A phenylalanine flanked by prolines sits in a loop of ferrous iron transport protein A from Acidobacteriota, the target here. Nearby lie strands and helices dotted with arginine and lysine. The binder is a 92-residue minibinder.

Target sequence: MLPRRRTKRLTLEDVALSREATVAEIDGGRRVRSHLNTLGIHVGDVIRVVERAPFRGPVLVEIHGTRVALGRGIARKVKVDTDALRPGRPA

Starting binder: QTLLERLRAVADDKIEFYDVDDDPDDPDPSGVFAFRDDDDGGRLWIYIDSRGKPFAARSPKDKDDALIPVDEEAERLARRLARVVRDYFAAQ

This is the structural model for those sequences.
Amino acid sequence: MLPRRRTKRLTLEDVALSREATVAEIDGGRRVRSHLNTLGIHVGDVIRVVERAPFRGPVLVEIHGTRVALGRGIARKVKVDTDALRPGRPA
Amino acid sequence: QTLLERLRAVADDKIEFYDVDDDPDDPDPSGVFAFRDDDDGGRLWIYIDSRGKPFAARSPKDKDDALIPVDEEAERLARRLARVVRDYFAAQ
């Protein structure tokens, strides 16, 4: 039996504070992709998580030296590659 | 006057404010995100959702899951900011 590949890609919401992740996929409709592209977020870009608000609030990220606050709904649509996962905090 | 300009008029200069990006296809609320570093090494967080409901918390600056109680000053500030947000959208 072959090992399964990872079946669920991690998202921007999963990245630890002060750590980087590379955008692997934007999982959303054309409007979501166009909006993120306008903010400078494209597949292949490196994003750093700067701050994370409590209360399931927004995530402040840095992209190309610019800081952007993203709601958790949008952050979940940004699929990433990273080795810097958040500690196992409750949802 | 923009919403952020109105918020800054009632808050001290140490508070950073960000508009949270809106996703029309996403049911999560958009709103205003704010934080202030305090002299004791803590951080005050304020989030005001799209309905104008305030949330306030304190944490150590480098930890997003170690919440400590907010004081009455922080609660009053959060309510003042929430009122600004609600008044702004009521006038639109």

Every structure and effect described here is a prediction, and nothing rests on a binding measurement. Each mutant is compared with the parent sequence, the best design so far. Mutations are always in the binder.

## Mutant 1

What does Asp21His + Pro29Glu do? Asp21, on the binder's first strand, hydrogen-bonds to target His35, touches Leu39 and pairs backbones with Ala69. Loop residue Pro29 has no stable partner.

Result: The mutant comes out ahead in the prediction and becomes the parent sequence. His21 gives up the His35 bond but adds a backbone bond to target Gly71, while Glu29 hydrogen-bonds to the backbone of Arg72 and Gly73. Longer strand pairing and an acid at the start of a helix may both help.

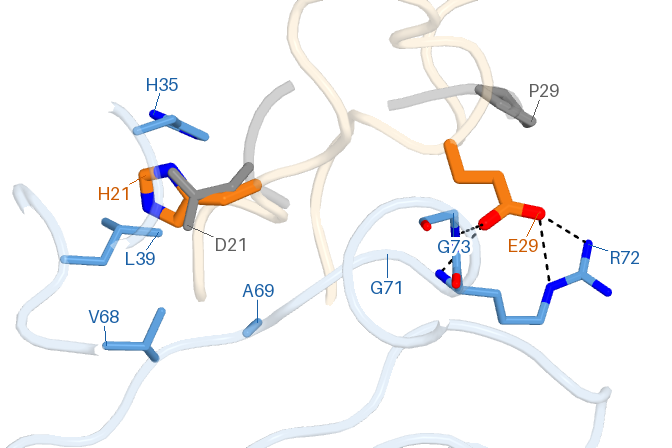
Asp21His + Pro29Glu near target His35, Ala69, Gly71 and Arg72, with old side chains gray, new ones orange and target residues blue. Each close-up shows one of several predicted models, with close polar atoms joined by dashes; the text follows the consensus of the predictions, so the two can differ.

## Mutant 2

His21 rests on target Leu39 and pairs with Ala69 and Gly71, while Asp23 forms a salt bridge with target Lys77. How does His21Lys + Asp23Arg fare?

Result: The prediction puts it far behind, and the binder has no reliable placement. Added positive charge is probably unwelcome near target Arg31 and Lys77.

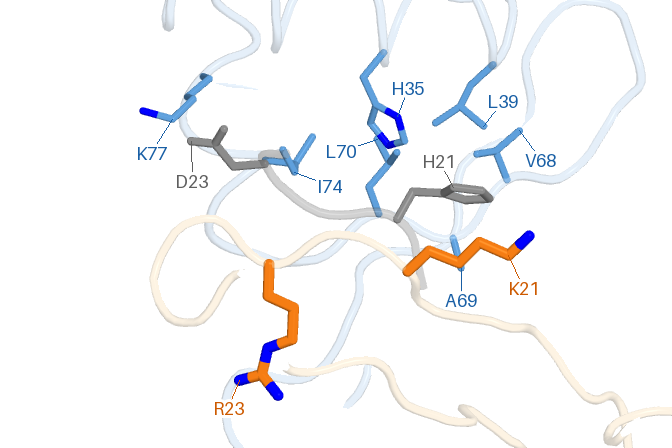
His21Lys + Asp23Arg with target His35, Leu39 and Lys77.

## Mutant 3

What follows from Phe33Leu + Phe55Leu? The binder's Phe33, on its second strand, lies against target Ala53 and Pro58. Its Phe55, on the fourth, makes no lasting contact in this parent.

Result: This pair comes out ahead, and both mutations are carried forward. Leu33 only grazes the target, but Leu55 meets the target's Phe55 and binder Ser59 reaches Pro54. Smaller hydrophobic side chains may let the target loop settle against the sheet.

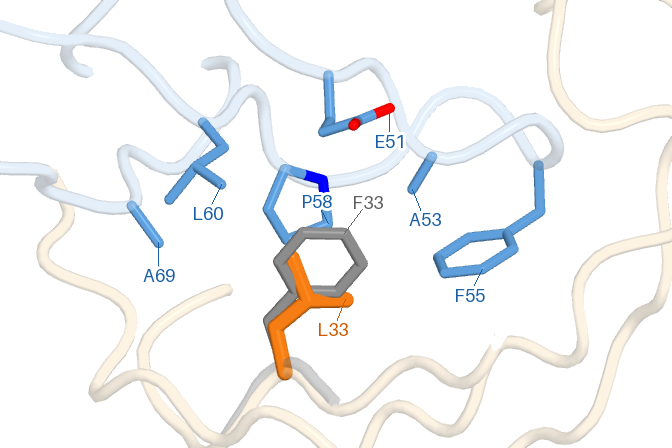
Phe33Leu with target Ala53, Phe55 and Pro58.

## Mutant 4

Val20 touches target Pro58, and loop residue Asp64 forms salt bridges with target Arg52 and Arg86. Where does Val20Ile + Asp64Phe land?

Result: It lands far behind the parent sequence. Ile20 still touches Pro58, but Phe64 finds no partner, and binder Trp45, Tyr47 and Leu55 lose packing at target Pro54 and Phe55. This suggests a shifted fit, which either mutation could cause.

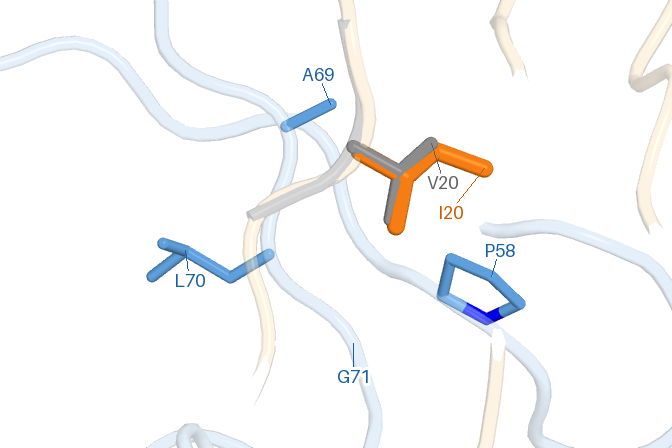
Val20Ile with target Pro58, Ala69 and Gly71.

## Mutant 5

How does Tyr18Phe + Asp22Leu compare? Tyr18 lies against target Leu60 and Arg67. Asp22 touches target Gly71 and hydrogen-bonds to the backbone of Gly73 and Ile74.

Result: In the prediction, this mutant falls far behind. Phe18 keeps the same partners, whereas Leu22 hardly reaches the target and binder Glu29 loses its hydrogen bond and packing with Arg72. Leucine may be too bulky for this turn.

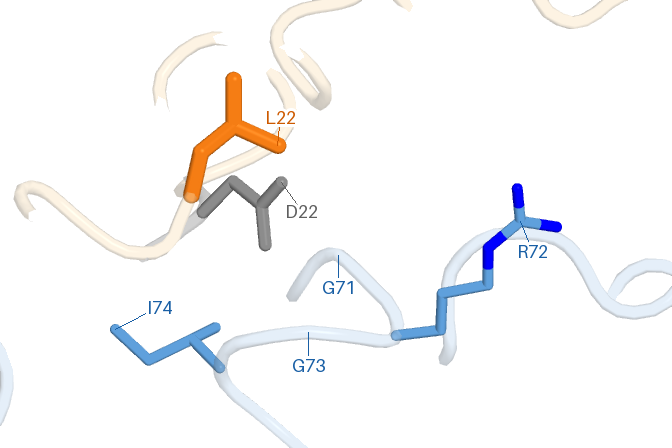
Asp22Leu beside target Gly71, Gly73 and Ile74.

## Mutant 6

Asp22 still bonds to the backbone of target Gly73 and Ile74, and Ala56, on the fourth strand, has no regular partner. What happens with Asp22Ala + Ala56Val?

Result: The mutant comes out ahead and is the new parent sequence. Ala22 and Val56 only brush the target, but binder Glu29 bonds to the Gly73 backbone, Leu33 reaches Pro58 and Trp45 reaches Phe55. Alanine may leave Glu29 room, and valine generally suits a strand, so either could contribute.

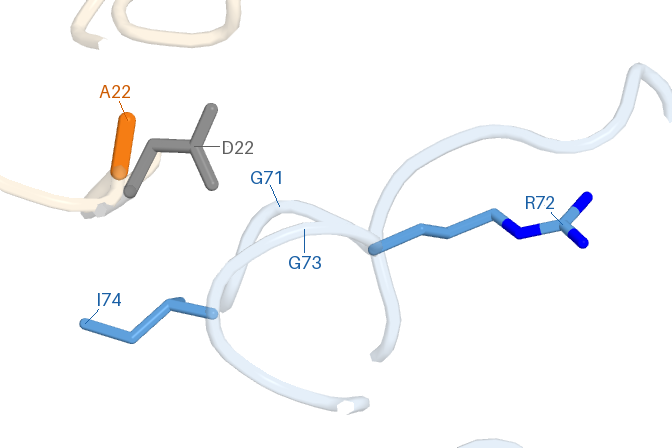
Asp22Ala beside target Gly71, Arg72, Gly73 and Ile74.

## Mutant 7

What is the effect of Phe35Glu + Arg43Ala? Phe35 covers target Glu51 and Leu60, and Arg43, on the third strand, forms a salt bridge with that glutamate.

Result: The pair finishes behind. Ala43 has no lasting contact, and Glu35 sits close to target Glu51. Trading hydrophobic cover for charge repulsion is a likely cause.

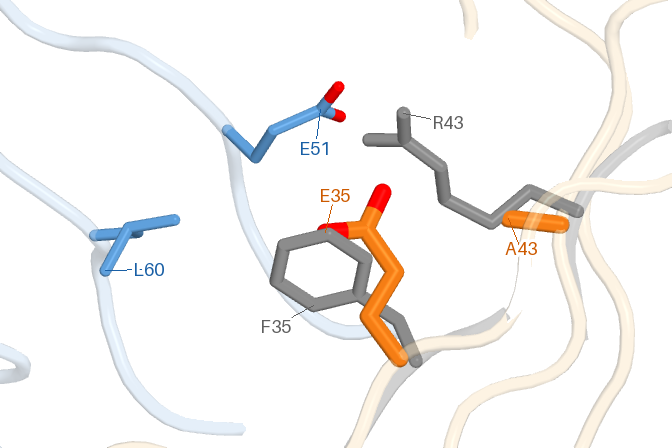
Phe35Glu + Arg43Ala facing target Glu51 and Leu60.

## Mutant 8

Arg43 pairs with target Glu51, and Ala57 touches target Phe55. How does Arg43Lys + Ala57Gly turn out?

Result: It is about level with the parent sequence, which stays. Lys43 preserves the salt bridge, while Gly57 makes only faint contact with target Phe55. The alanine's methyl group seems to matter little.

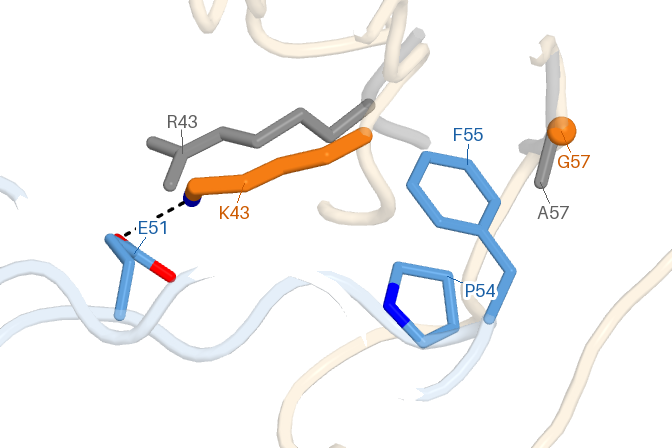
Arg43Lys + Ala57Gly with target Glu51, Pro54 and Phe55.

## Mutant 9

What comes of Leu55Arg + Lys61Arg? Leu55 rests on the target's Phe55, and loop residue Lys61 just brushes target Glu51.

Result: The prediction shows no real change. Arg55 also lies against the ring, perhaps because its long side chain can stand in for leucine. Arg61 has no stable contact.

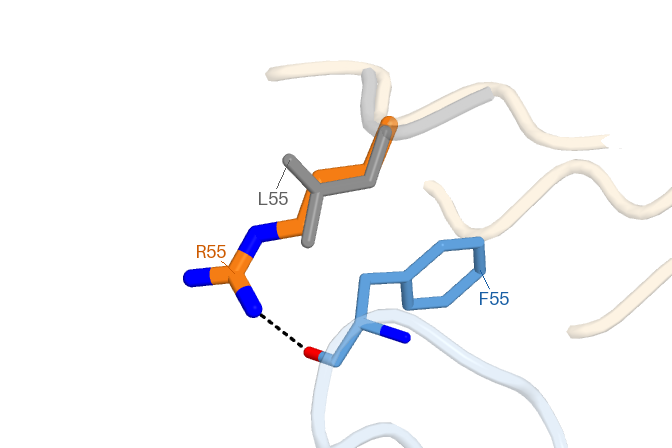
Leu55Arg against target Phe55.

## Mutant 10

Asp19 grazes target Ala69, and Arg43 forms its salt bridge with target Glu51. Where does Asp19Ile + Arg43Lys stand?

Result: The two designs roughly tie. Ile19 is just as peripheral, and Lys43 keeps the bridge. Binder Asp64 lets go of target Arg52, so that pairing appears dispensable.

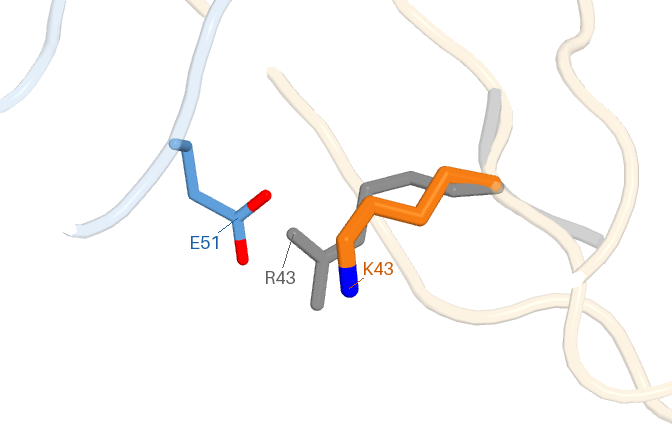
Arg43Lys beside target Glu51.

## Mutant 11

How does Tyr18Asn + Asp26Glu perform? Tyr18 contacts target Leu60 and Arg67, while loop residue Asp26 has no steady partner.

Result: It draws even with the parent. Asn18 keeps Leu60 but loses Arg67, and Glu26 skims target Gly73 and Arg76. Position 18 apparently does not need a ring.

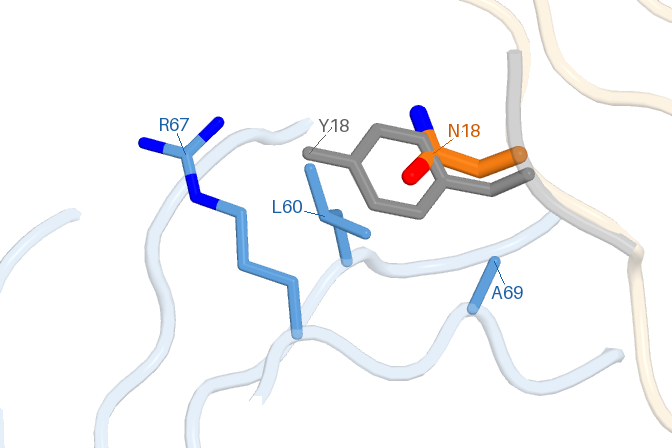
Tyr18Asn with target Leu60, Arg67 and Ala69.

## Mutant 12

Glu16, on the first strand, lightly touches target Arg67, and Asp23 pairs with target Lys77. What does Glu16Pro + Asp23Val do?

Result: This mutant comes out behind in the prediction. Pro16 makes no lasting contact, and Val23 trades the salt bridge for packing against target Gly73, Ile74 and Lys77. Losing acids near basic residues may be the cost, though proline could also disturb the strand.

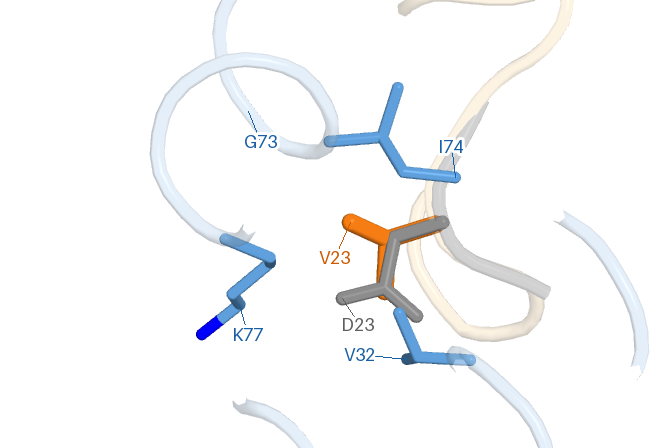
Asp23Val near target Gly73, Ile74 and Lys77.

## Mutant 13

What happens with Trp45Ala + Leu55Arg? Trp45 spreads across the target from Glu51 to Phe55, and Leu55 also touches that phenylalanine.

Result: The mutant holds about level. Ala45 keeps only Ala53, while Arg55 stays on target Phe55. Binder Arg43 gains packing on Glu51 and Ala57 on Pro54, which may compensate, but the contacts do not fully explain why the tryptophan can go.

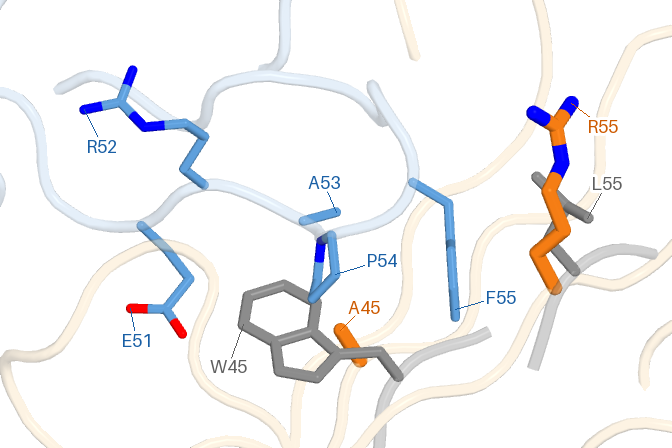
Trp45Ala + Leu55Arg along target Glu51 to Phe55.

## Mutant 14

Tyr18 sits on target Leu60 and Arg67, and Arg43 faces target Glu51. How does Tyr18Trp + Arg43Lys compare?

Result: Neither design pulls ahead. Trp18 has the same partners as tyrosine, and Lys43 again makes the salt bridge. The larger ring seems to find nothing extra to cover.

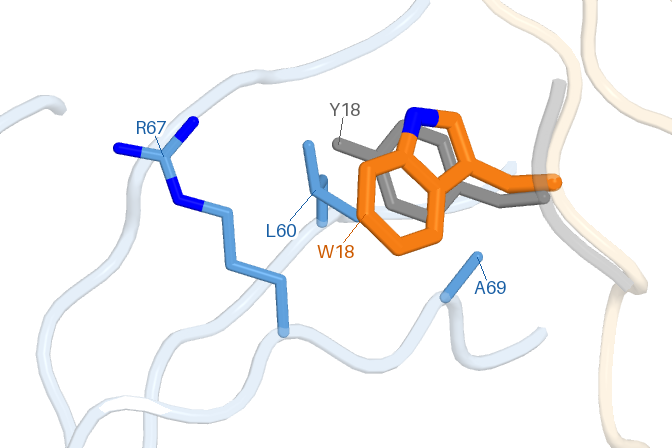
Tyr18Trp with target Leu60, Arg67 and Ala69.

## Mutant 15

What follows from His21Leu + Asp25Gln? His21 touches target Leu39 and pairs backbones with Ala69 and Gly71. Asp25 forms a salt bridge with target Arg31.

Result: The prediction places this pair behind. Leu21 keeps the backbone bonds but moves its packing to target His35, Leu70 and Ile74, while Gln25 merely grazes Lys77. The lost Arg31 bridge is a plausible cause, although the leucine may share the blame.

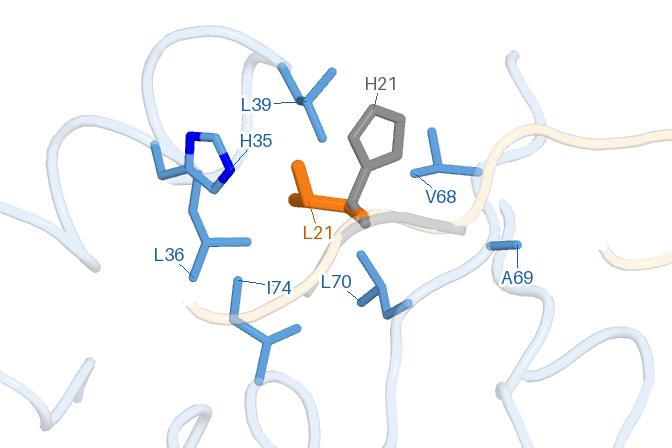
His21Leu among target His35, Leu39, Leu70 and Ile74.

## Mutant 16

Arg43 pairs with target Glu51, and its strand neighbour Tyr47 lies against target Phe55 and Pro58. Where does Arg43His + Tyr47Arg land?

Result: It comes out roughly even. His43 touches Glu51 without a salt bridge. Arg47 contacts target Gly57 and Pro58 and hydrogen-bonds to the Phe55 backbone, which may offset the lost bridge and ring.

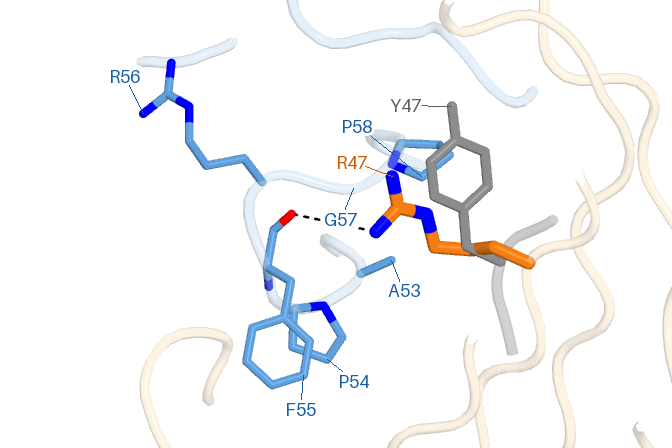
Tyr47Arg by target Phe55, Gly57 and Pro58.

## What the predictions favor

The best design is mutant 6, which carries Asp21His + Asp22Ala + Pro29Glu + Phe33Leu + Phe55Leu + Ala56Val. It comes out far ahead of the starting binder, with a confidently predicted interface.

Final binder: QTLLERLRAVADDKIEFYDVHADPDDPDESGVLAFRDDDDGGRLWIYIDSRGKPLVARSPKDKDDALIPVDEEAERLARRLARVVRDYFAAQ

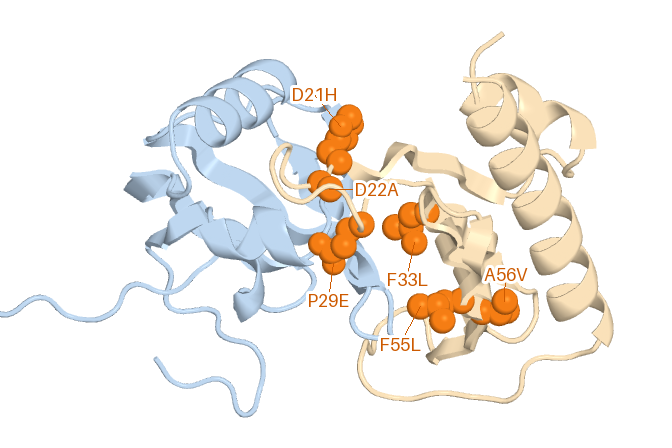
The final complex, with the target pale blue, the binder pale orange and side chains that differ from the start as orange spheres.

Because mutations come in pairs, preferences at single positions are inferences. The predictions favor histidine at binder position 21, pairing backbones with target Ala69 and Gly71, followed by a small residue at 22. They favor acids at 23 and 25 for target Lys77 and Arg31, and at 29 for the backbone of Arg72 and Gly73.

On the sheet, they favor binder Val20 and Leu33 against target Pro58, Phe35 over Glu51 and Leu60, and leucine or arginine at 55 against the target's Phe55, with valine next door at 56. Binder positions 18, 43, 45 and 47 touch the target but accept quite different side chains in some combinations.

The changes to avoid are positive charge at binder positions 21 and 23, loss of the acids at 23 and 25, leucine at 22, an acid facing target Glu51, and the combination Val20Ile + Asp64Phe.